Nanobody variants against the ribosomal silencing factor RsfS

Target, RsfS: MEKKVKMIVDAILEKKGLNTVVIDLTEISPFTDYFIITTGISSVQTNAIKENIYRKLKKTYKNVNIEGENAGVWILMDYGDVVVHIFQQEERERYSLESLWADGKVTYIGDEDVS

Starting nanobody, numbered sequentially along the chain: QVQLVESGGGLVQAGGSLRLSCAASRYVEFVLIDAWFRRAPGKEREFVAAISWSKGRTYYADSVKGRFTISRDHAKNTVSLQMNSLRPEDTAVYYCAIGGLNLYVNREEQYDYWGQGTRVTVSA

Structure prediction before any mutation:
């Protein structure tokens, strides 16, 4: 689990994902262990983040359901035990998902400027 | 607009079995979980079972564990509930629901689309 989350976070940061958050749900959800939430500034960037995650994980974690690619406003990548949400800023603010999932253990990841 | 349609309800004797099915009218984006809930006369709607889309993991209310089995056919976009060893206490209207982004899969507010329900009556 730690390796899978790390691979995803690294892929996000390589494509300059902003305000990346990891939410540990292992004590409250029977299906999902982690949510990973990040932000892209455009549909081009949100799709670039999605493609980099897909490319890095596909040899090890082959099963994924991906939704929202066409609009690129909200892209969901469902790996089962880990779900990735890639938002543009306005859509992220509309849902305030961190507040909705506040019962989980939240870790904030540094932005692209963190070496 | 998405429509969920339940089928398979009816009258059955205690100890008997029924299989409920639920079909969605079209594919729905951002759904991670199918579930069944039920409402007995005069009671609040309660959670029965849930299944995840990607891994087929299942979760059951304590009252139905070992008697009910939830399953999903992704190709047909249907979810089913096999109900065995039925008891009069299982008498209810059964609803299918679909949703995503869930922390607490047993809570109604976690589900975005609901069927109209199918009635199950278990006679003594």
């Amino acid at each position: 689990m730690e390796k899978k989350v790390k691979m995803i976070v690294d892929a996000i940061l390589e494509k300059k994902g902003l305000n990346t958050v990891v939410i540990d749900l292992t004590e409250i959800s029977p299906f999902t262990d982690y949510f990973i939430i990040t932000t892209g500034i455009s549909s081009v960037q949100t799709n670039a983040i999605k493609e980099n995650i897909y490319r890095k994980l596909k040899k090890t974690y082959k099963n994924v359901n991906i939704e929202g690619e066409n609009a690129g406003v909200w892209i969901l990548m469902d790996y089962g035990d880990v779900v990735v949400h890639i938002f543009q800023q306005e859509e992220r603010e509309r849902y305030s998902l961190e507040s909705l999932w506040a019962d989980g253990k939240v870790t904030y990841i540094g932005d692209e400027d963190v070496s | 607009q998405v429509q969920l349609v339940e089928s398979g309800g009816g009258l059955v004797q205690a100890g008997g079995s029924l299989r409920l099915s639920c079909a969605a009218s079209r594919y729905v984006e951002f759904v991670l979980i199918d579930a069944w809930f039920r409402r007995a006369p005069g009671k609040e709607r309660e959670f029965v079972a849930a299944i995840s889309w990607s891994k087929g993991r299942t979760y059951y209310a304590d009252s139905v564990k070992g008697r009910f089995t939830i399953s999903r056919d992704h190709a047909k976009n249907t979810v089913s509930l096999q109900m065995n060893s039925l008891r009069p206490e299982d008498t209810a209207v059964y609803y299918c629901a679909i949703g995503g982004l869930n922390l607490y899969v047993n809570r109604e507010e976690q589900y975005d689309y609901w069927g109209q329900g199918t009635r199950v009556t278990v006679s003594a």

All structures and outcomes here are computed predictions, and none has been checked by experiment.

1. What happens if the nanobody changes from N to T at position 102, in CDR3? Prediction: The variant ranks worse, so the starting design remains the incumbent, the best so far. N102 only grazes target S29 and F35, which does little to explain the loss, and the variant cannot be placed reliably on RsfS.

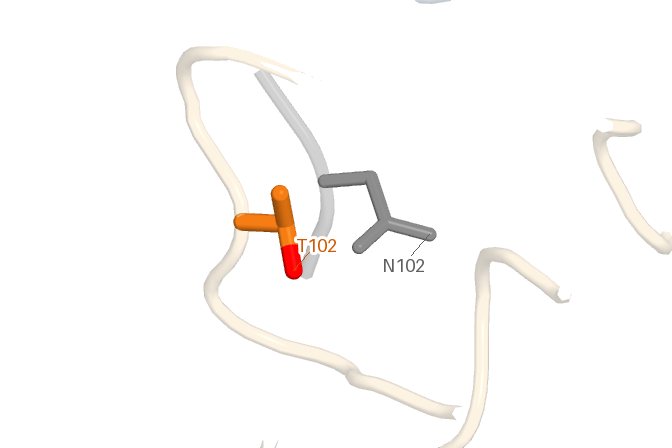
N to T at position 102, with the old side chain gray and the new one orange; target residues, blue in close-ups, are too distant to appear here. Each close-up shows one of several predicted models, with close polar atoms joined by dashes; the text counts only contacts that most of the models share.

2. How does L to P at position 103, also in CDR3, fare? Prediction: It ranks lower and is dropped. Leucine rests against target L25, I28 and W101, while the variant's binding mode is uncertain. Proline probably covers this hydrophobic patch less well and may constrain the loop.

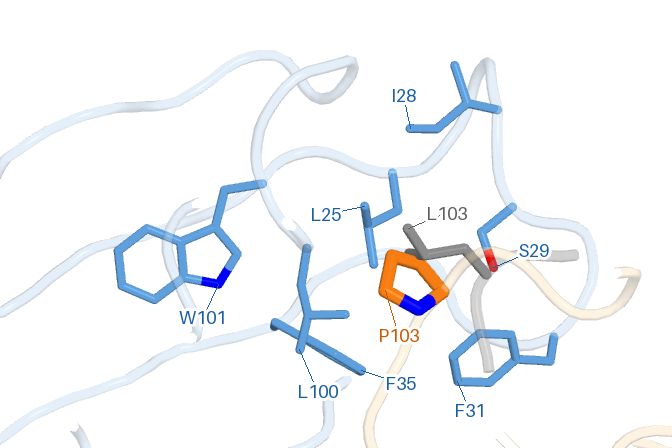
L to P at position 103, with target residues including L25, I28 and W101.

3. What about E to H at position 29, in CDR1? Prediction: Predicted affinity falls, and glutamate stays. E29 lies against target E67, so removing its negative charge might be expected to ease repulsion. Yet the histidine variant has no dependable docked structure, and the contacts leave the loss unexplained.

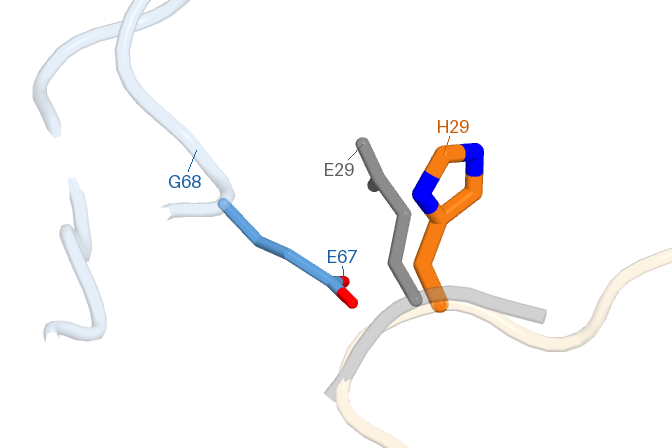
E to H at position 29, beside target E67 and G68.

4. What does S to L at position 52, in CDR2, do? Prediction: This variant ranks far worse and is set aside. The small serine sits against target F31. Leucine may be too bulky for that space, though without a reliable model of the variant complex this is only an inference.

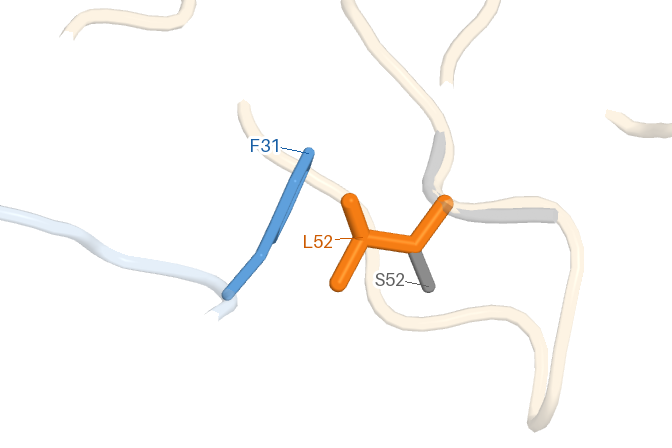
S to L at position 52, overlaid on the incumbent's pose near target F31.

5. Where does K to T at position 55, in CDR2, rank? Prediction: It ranks higher and becomes the incumbent. Both side chains touch target G80, while elsewhere binder E29 loses its close approach to the like-charged target E67. Reduced repulsion may contribute, as may making the same contact with a shorter, less flexible side chain.

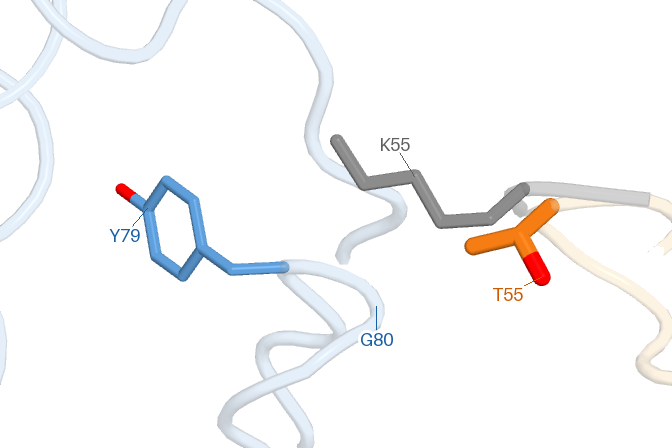
K to T at position 55, with target Y79 and G80.

6. What follows from Y to D at position 104, in CDR3? Prediction: The mutation is predicted to be strongly deleterious and is discarded. Tyrosine leans on target I28 and D103 and hydrogen-bonds to the latter. The variant's placement is unresolved, but aspartate would plausibly give up that packing and repel D103.

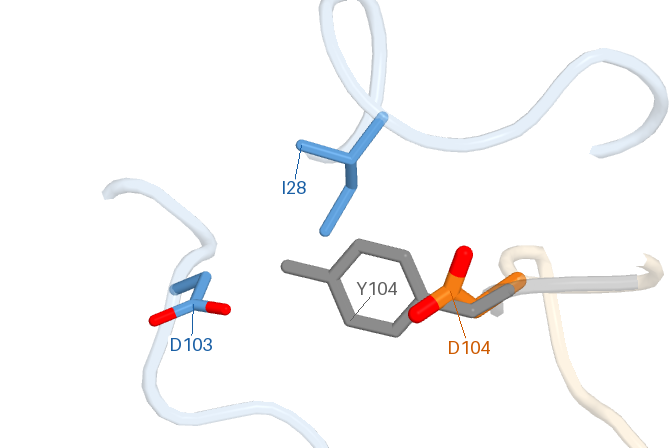
Y to D at position 104, overlaid on the incumbent's pose near target I28 and D103.

7. Does I to L at position 33, in CDR1, matter? Prediction: The variant ranks worse, so isoleucine is retained. Both isomers contact target F31, leaving no obvious cause. Isoleucine's branching close to the backbone may simply fit this spot better.

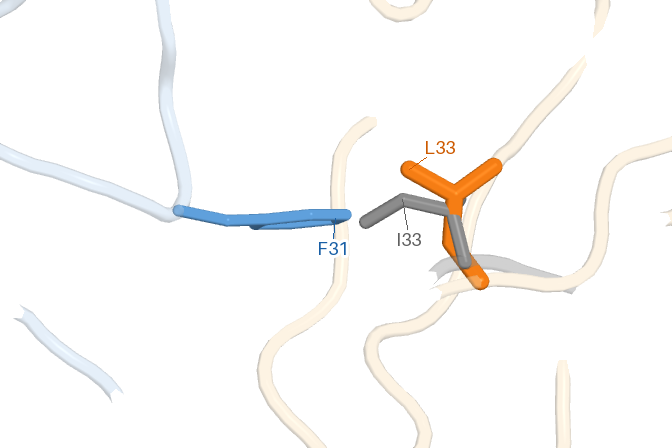
I to L at position 33, next to target F31.

8. And L to D at position 103, in CDR3? Prediction: Predicted affinity falls sharply, and the incumbent stands. Its leucine nestles among target L25, F35 and W101, whereas the variant yields no trustworthy complex. Burying a charge among these nonpolar side chains is likely to be costly.

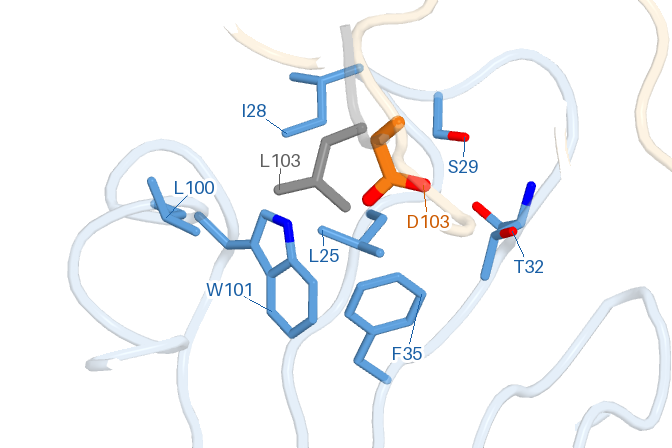
L to D at position 103, overlaid on the incumbent's pose, with target residues including L25, F35 and W101.

9. What is the effect of A to L at position 50, in CDR2? Prediction: The variant ranks better, and L50 joins T55 in the incumbent. Alanine contacts target F31, while leucine only skims P30 and F31. Binder L32 now reaches F31, and binder Q110 meets target L100 and hydrogen-bonds to its backbone. Meanwhile, binder S52 and Y59 lose F31, and Y104 loses its hydrogen bond to target D103. The benefit seems indirect, perhaps from a shift in how the nanobody sits.

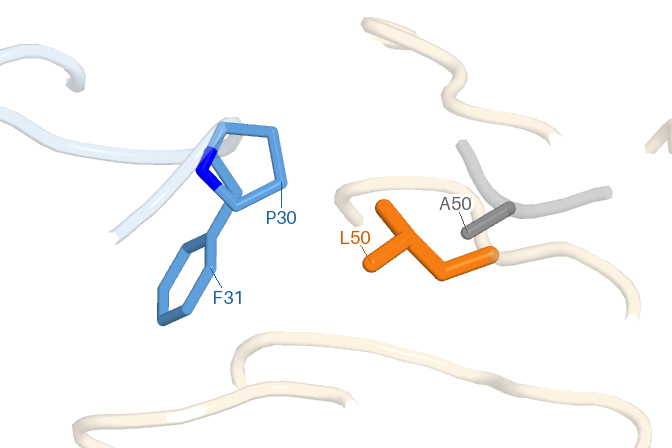
A to L at position 50, with target P30 and F31.

10. How does N to T at position 102 behave in this background? Prediction: It is predicted to be neutral and is not adopted. Either residue makes only glancing contact with target F31 and F35. Binder L101 loses its packing and backbone hydrogen bond with target W101, and binder E29 nears target E67, with no clear net cost. The same mutation ranks lower in the starting design, so its effect appears to depend on context.

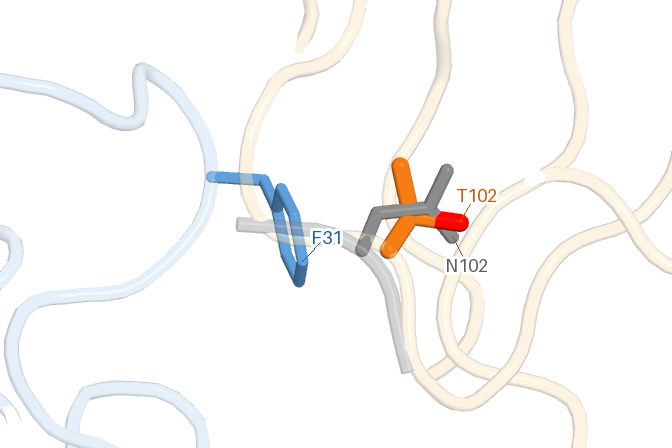
N to T at position 102, near target F31.

11. What comes of G to R at position 100, in CDR3? Prediction: Predicted affinity rises substantially, making this the new incumbent. Glycine scarcely reaches target F35 and H85, whereas arginine lies against target W74. A long, positively charged side chain suits an aromatic ring, which may explain the gain. It comes even though binder L32 loses contact with target D78 and binder E29 again approaches target E67.

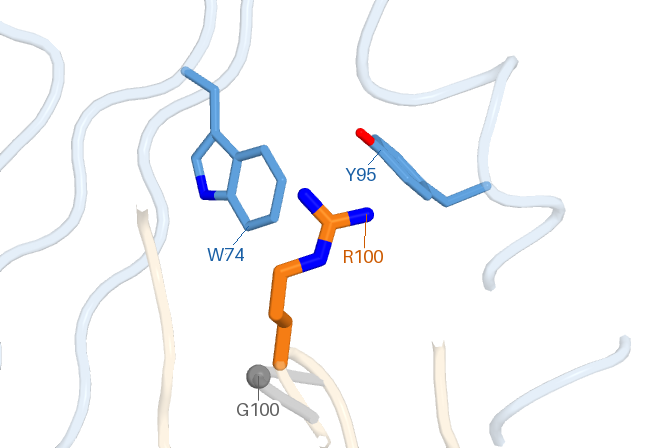
G to R at position 100, with target W74 and Y95.

12. How does L to F at position 32, in CDR1, compare? Prediction: It ranks far lower, and leucine is kept. L32 fits among target F31, F35, L76 and V83. No convincing arrangement emerges for the variant, suggesting that a rigid ring is too large or poorly shaped for this hydrophobic site.

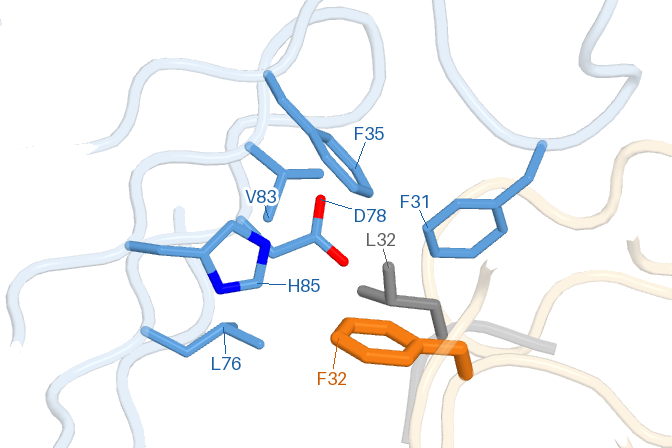
L to F at position 32, among target residues including F31, F35, L76 and V83.

13. What if the mutation is Y to I at position 104, in CDR3? Prediction: It is predicted to destabilize the complex and is not kept. Tyrosine contacts target I28 and D103, now hydrogen-bonding to the D103 backbone. Isoleucine merely brushes target I28, D103 and G104, so it probably lacks both the reach and the polar tip this site favors.

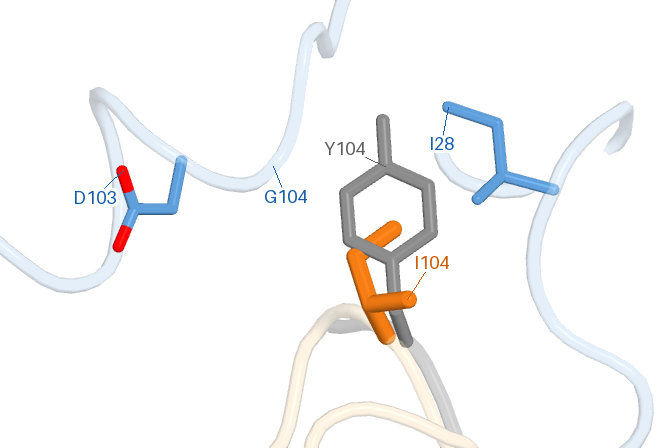
Y to I at position 104, with target I28, D103 and G104.

14. Where does Y to L at position 59, in CDR2, land? Prediction: The variant ranks much worse, leaving the incumbent in place. Both residues sit against target P30, so the contacts do not account for the drop. Aromatic rings often stack well on proline, an interaction leucine may not replace.

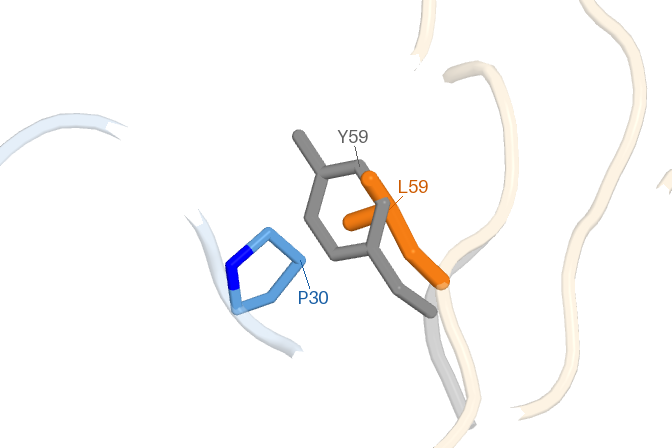
Y to L at position 59, beside target P30.

15. What does L to S at position 50, in CDR2, bring? Prediction: Predicted affinity falls steeply, so L50 stays. Serine contacts target F31, as alanine does. Binder S52 and Y59 regain F31, binder L32 trades it for target D78, and binder L101 loses target W74 and Y95. This partly reverses the rearrangement in variant 9, suggesting that leucine's bulk matters more than direct contact from this position.

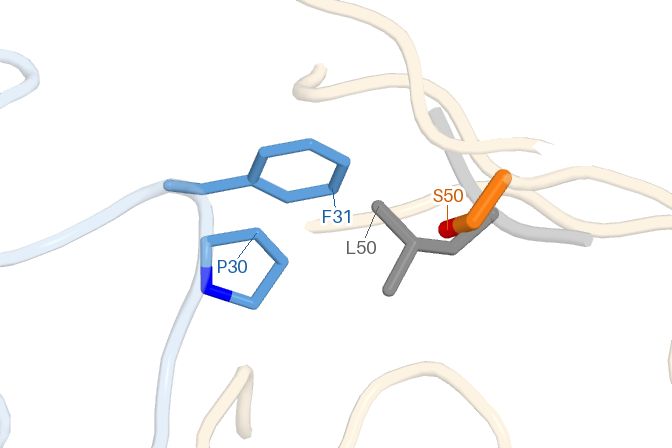
L to S at position 50, with target P30 and F31.

16. How about Y to R at position 104, in CDR3? Prediction: The two designs rank about equally, and the incumbent keeps tyrosine. Arginine preserves the packing against target I28 and D103, replacing the hydrogen bond to the D103 backbone with a salt bridge to its side chain. A long residue with a hydrogen-bond donor appears to be enough.

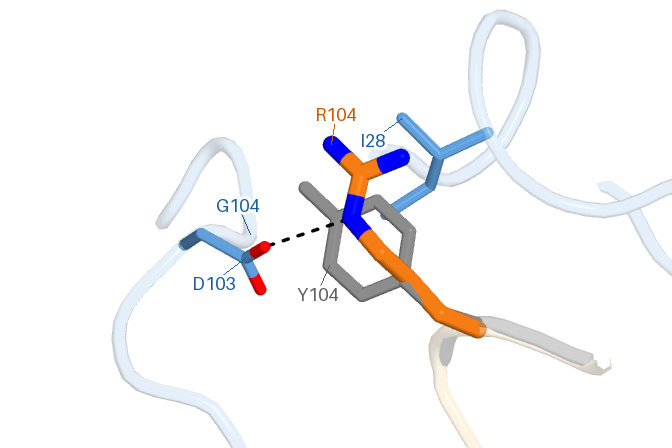
Y to R at position 104, near target I28, D103 and G104.

17. What does L to P at position 103 do in the current incumbent? Prediction: It ranks worse here too and is rejected. Leucine contacts target I23, L25, F35 and W101; proline keeps L25 and F35 and adds L100, but misses I23 and W101. Binder L101 also stops packing against W101, and binder Y27 loses its hydrogen bond to target E67. The disturbance seems to spread beyond the mutated site.

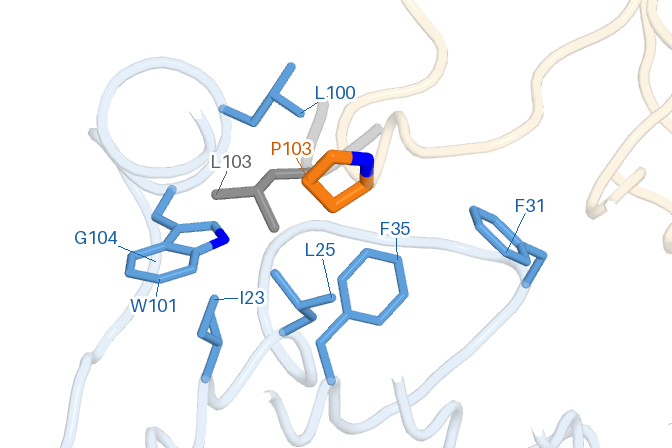
L to P at position 103, with target residues including I23, L25, F35, L100 and W101.

18. Does V to Y at position 105, in CDR3, change the ranking? Prediction: It is essentially unchanged, and valine remains. Valine touches target P30 and F31, tyrosine only P30. Binder L50 gains contact with F31, while binder L32 loses target V83 and binder R57 loses its hydrogen bond to the P30 backbone. These changes may roughly cancel.

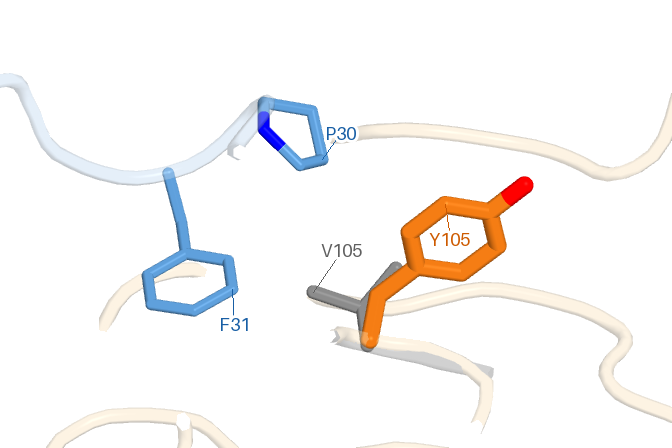
V to Y at position 105, beside target P30 and F31.

The best design overall is variant 11, which carries K to T at position 55, A to L at position 50 and G to R at position 100. It ranks far better than the start, and its interface is modelled with confidence.

Final sequence: QVQLVESGGGLVQAGGSLRLSCAASRYVEFVLIDAWFRRAPGKEREFVALISWSTGRTYYADSVKGRFTISRDHAKNTVSLQMNSLRPEDTAVYYCAIGRLNLYVNREEQYDYWGQGTRVTVSA

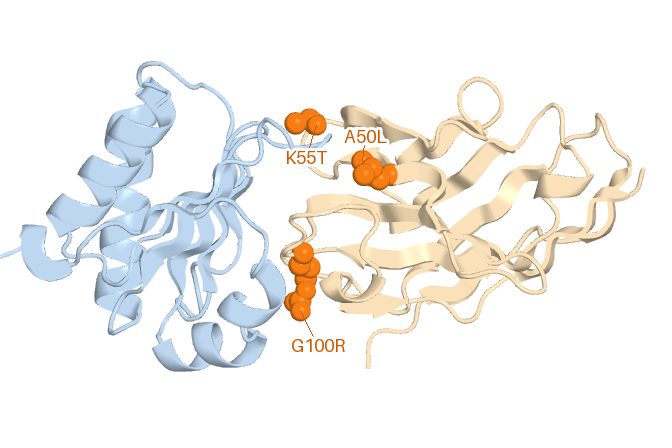
The final complex, with RsfS pale blue, the nanobody pale orange and the side chains that differ from the start as orange spheres.

So what does RsfS want from a binder? The predictions favor well-fitted hydrophobic side chains at the center of the interface. Binder F30 covers target W74 and L76, and binder L32 fits among target F31, F35, L76 and V83. In CDR3, L101 and L103 share target W101 and its nonpolar neighbors. Around target P30 and F31, the preferred binder residues are isoleucine at 33, a small serine at 52, an aromatic tyrosine at 59 and leucine at 50, which seems to act indirectly.

Among the binder's polar positions, the predictions favor arginine at 100 against target W74, threonine at 55 against target G80, and a long hydrogen-bond donor, tyrosine or arginine, at 104 facing target D103. They disfavor aspartate at binder positions 103 and 104, proline at 103, isoleucine at 104, histidine at 29 and the bulkier replacements tried at 32 and 52.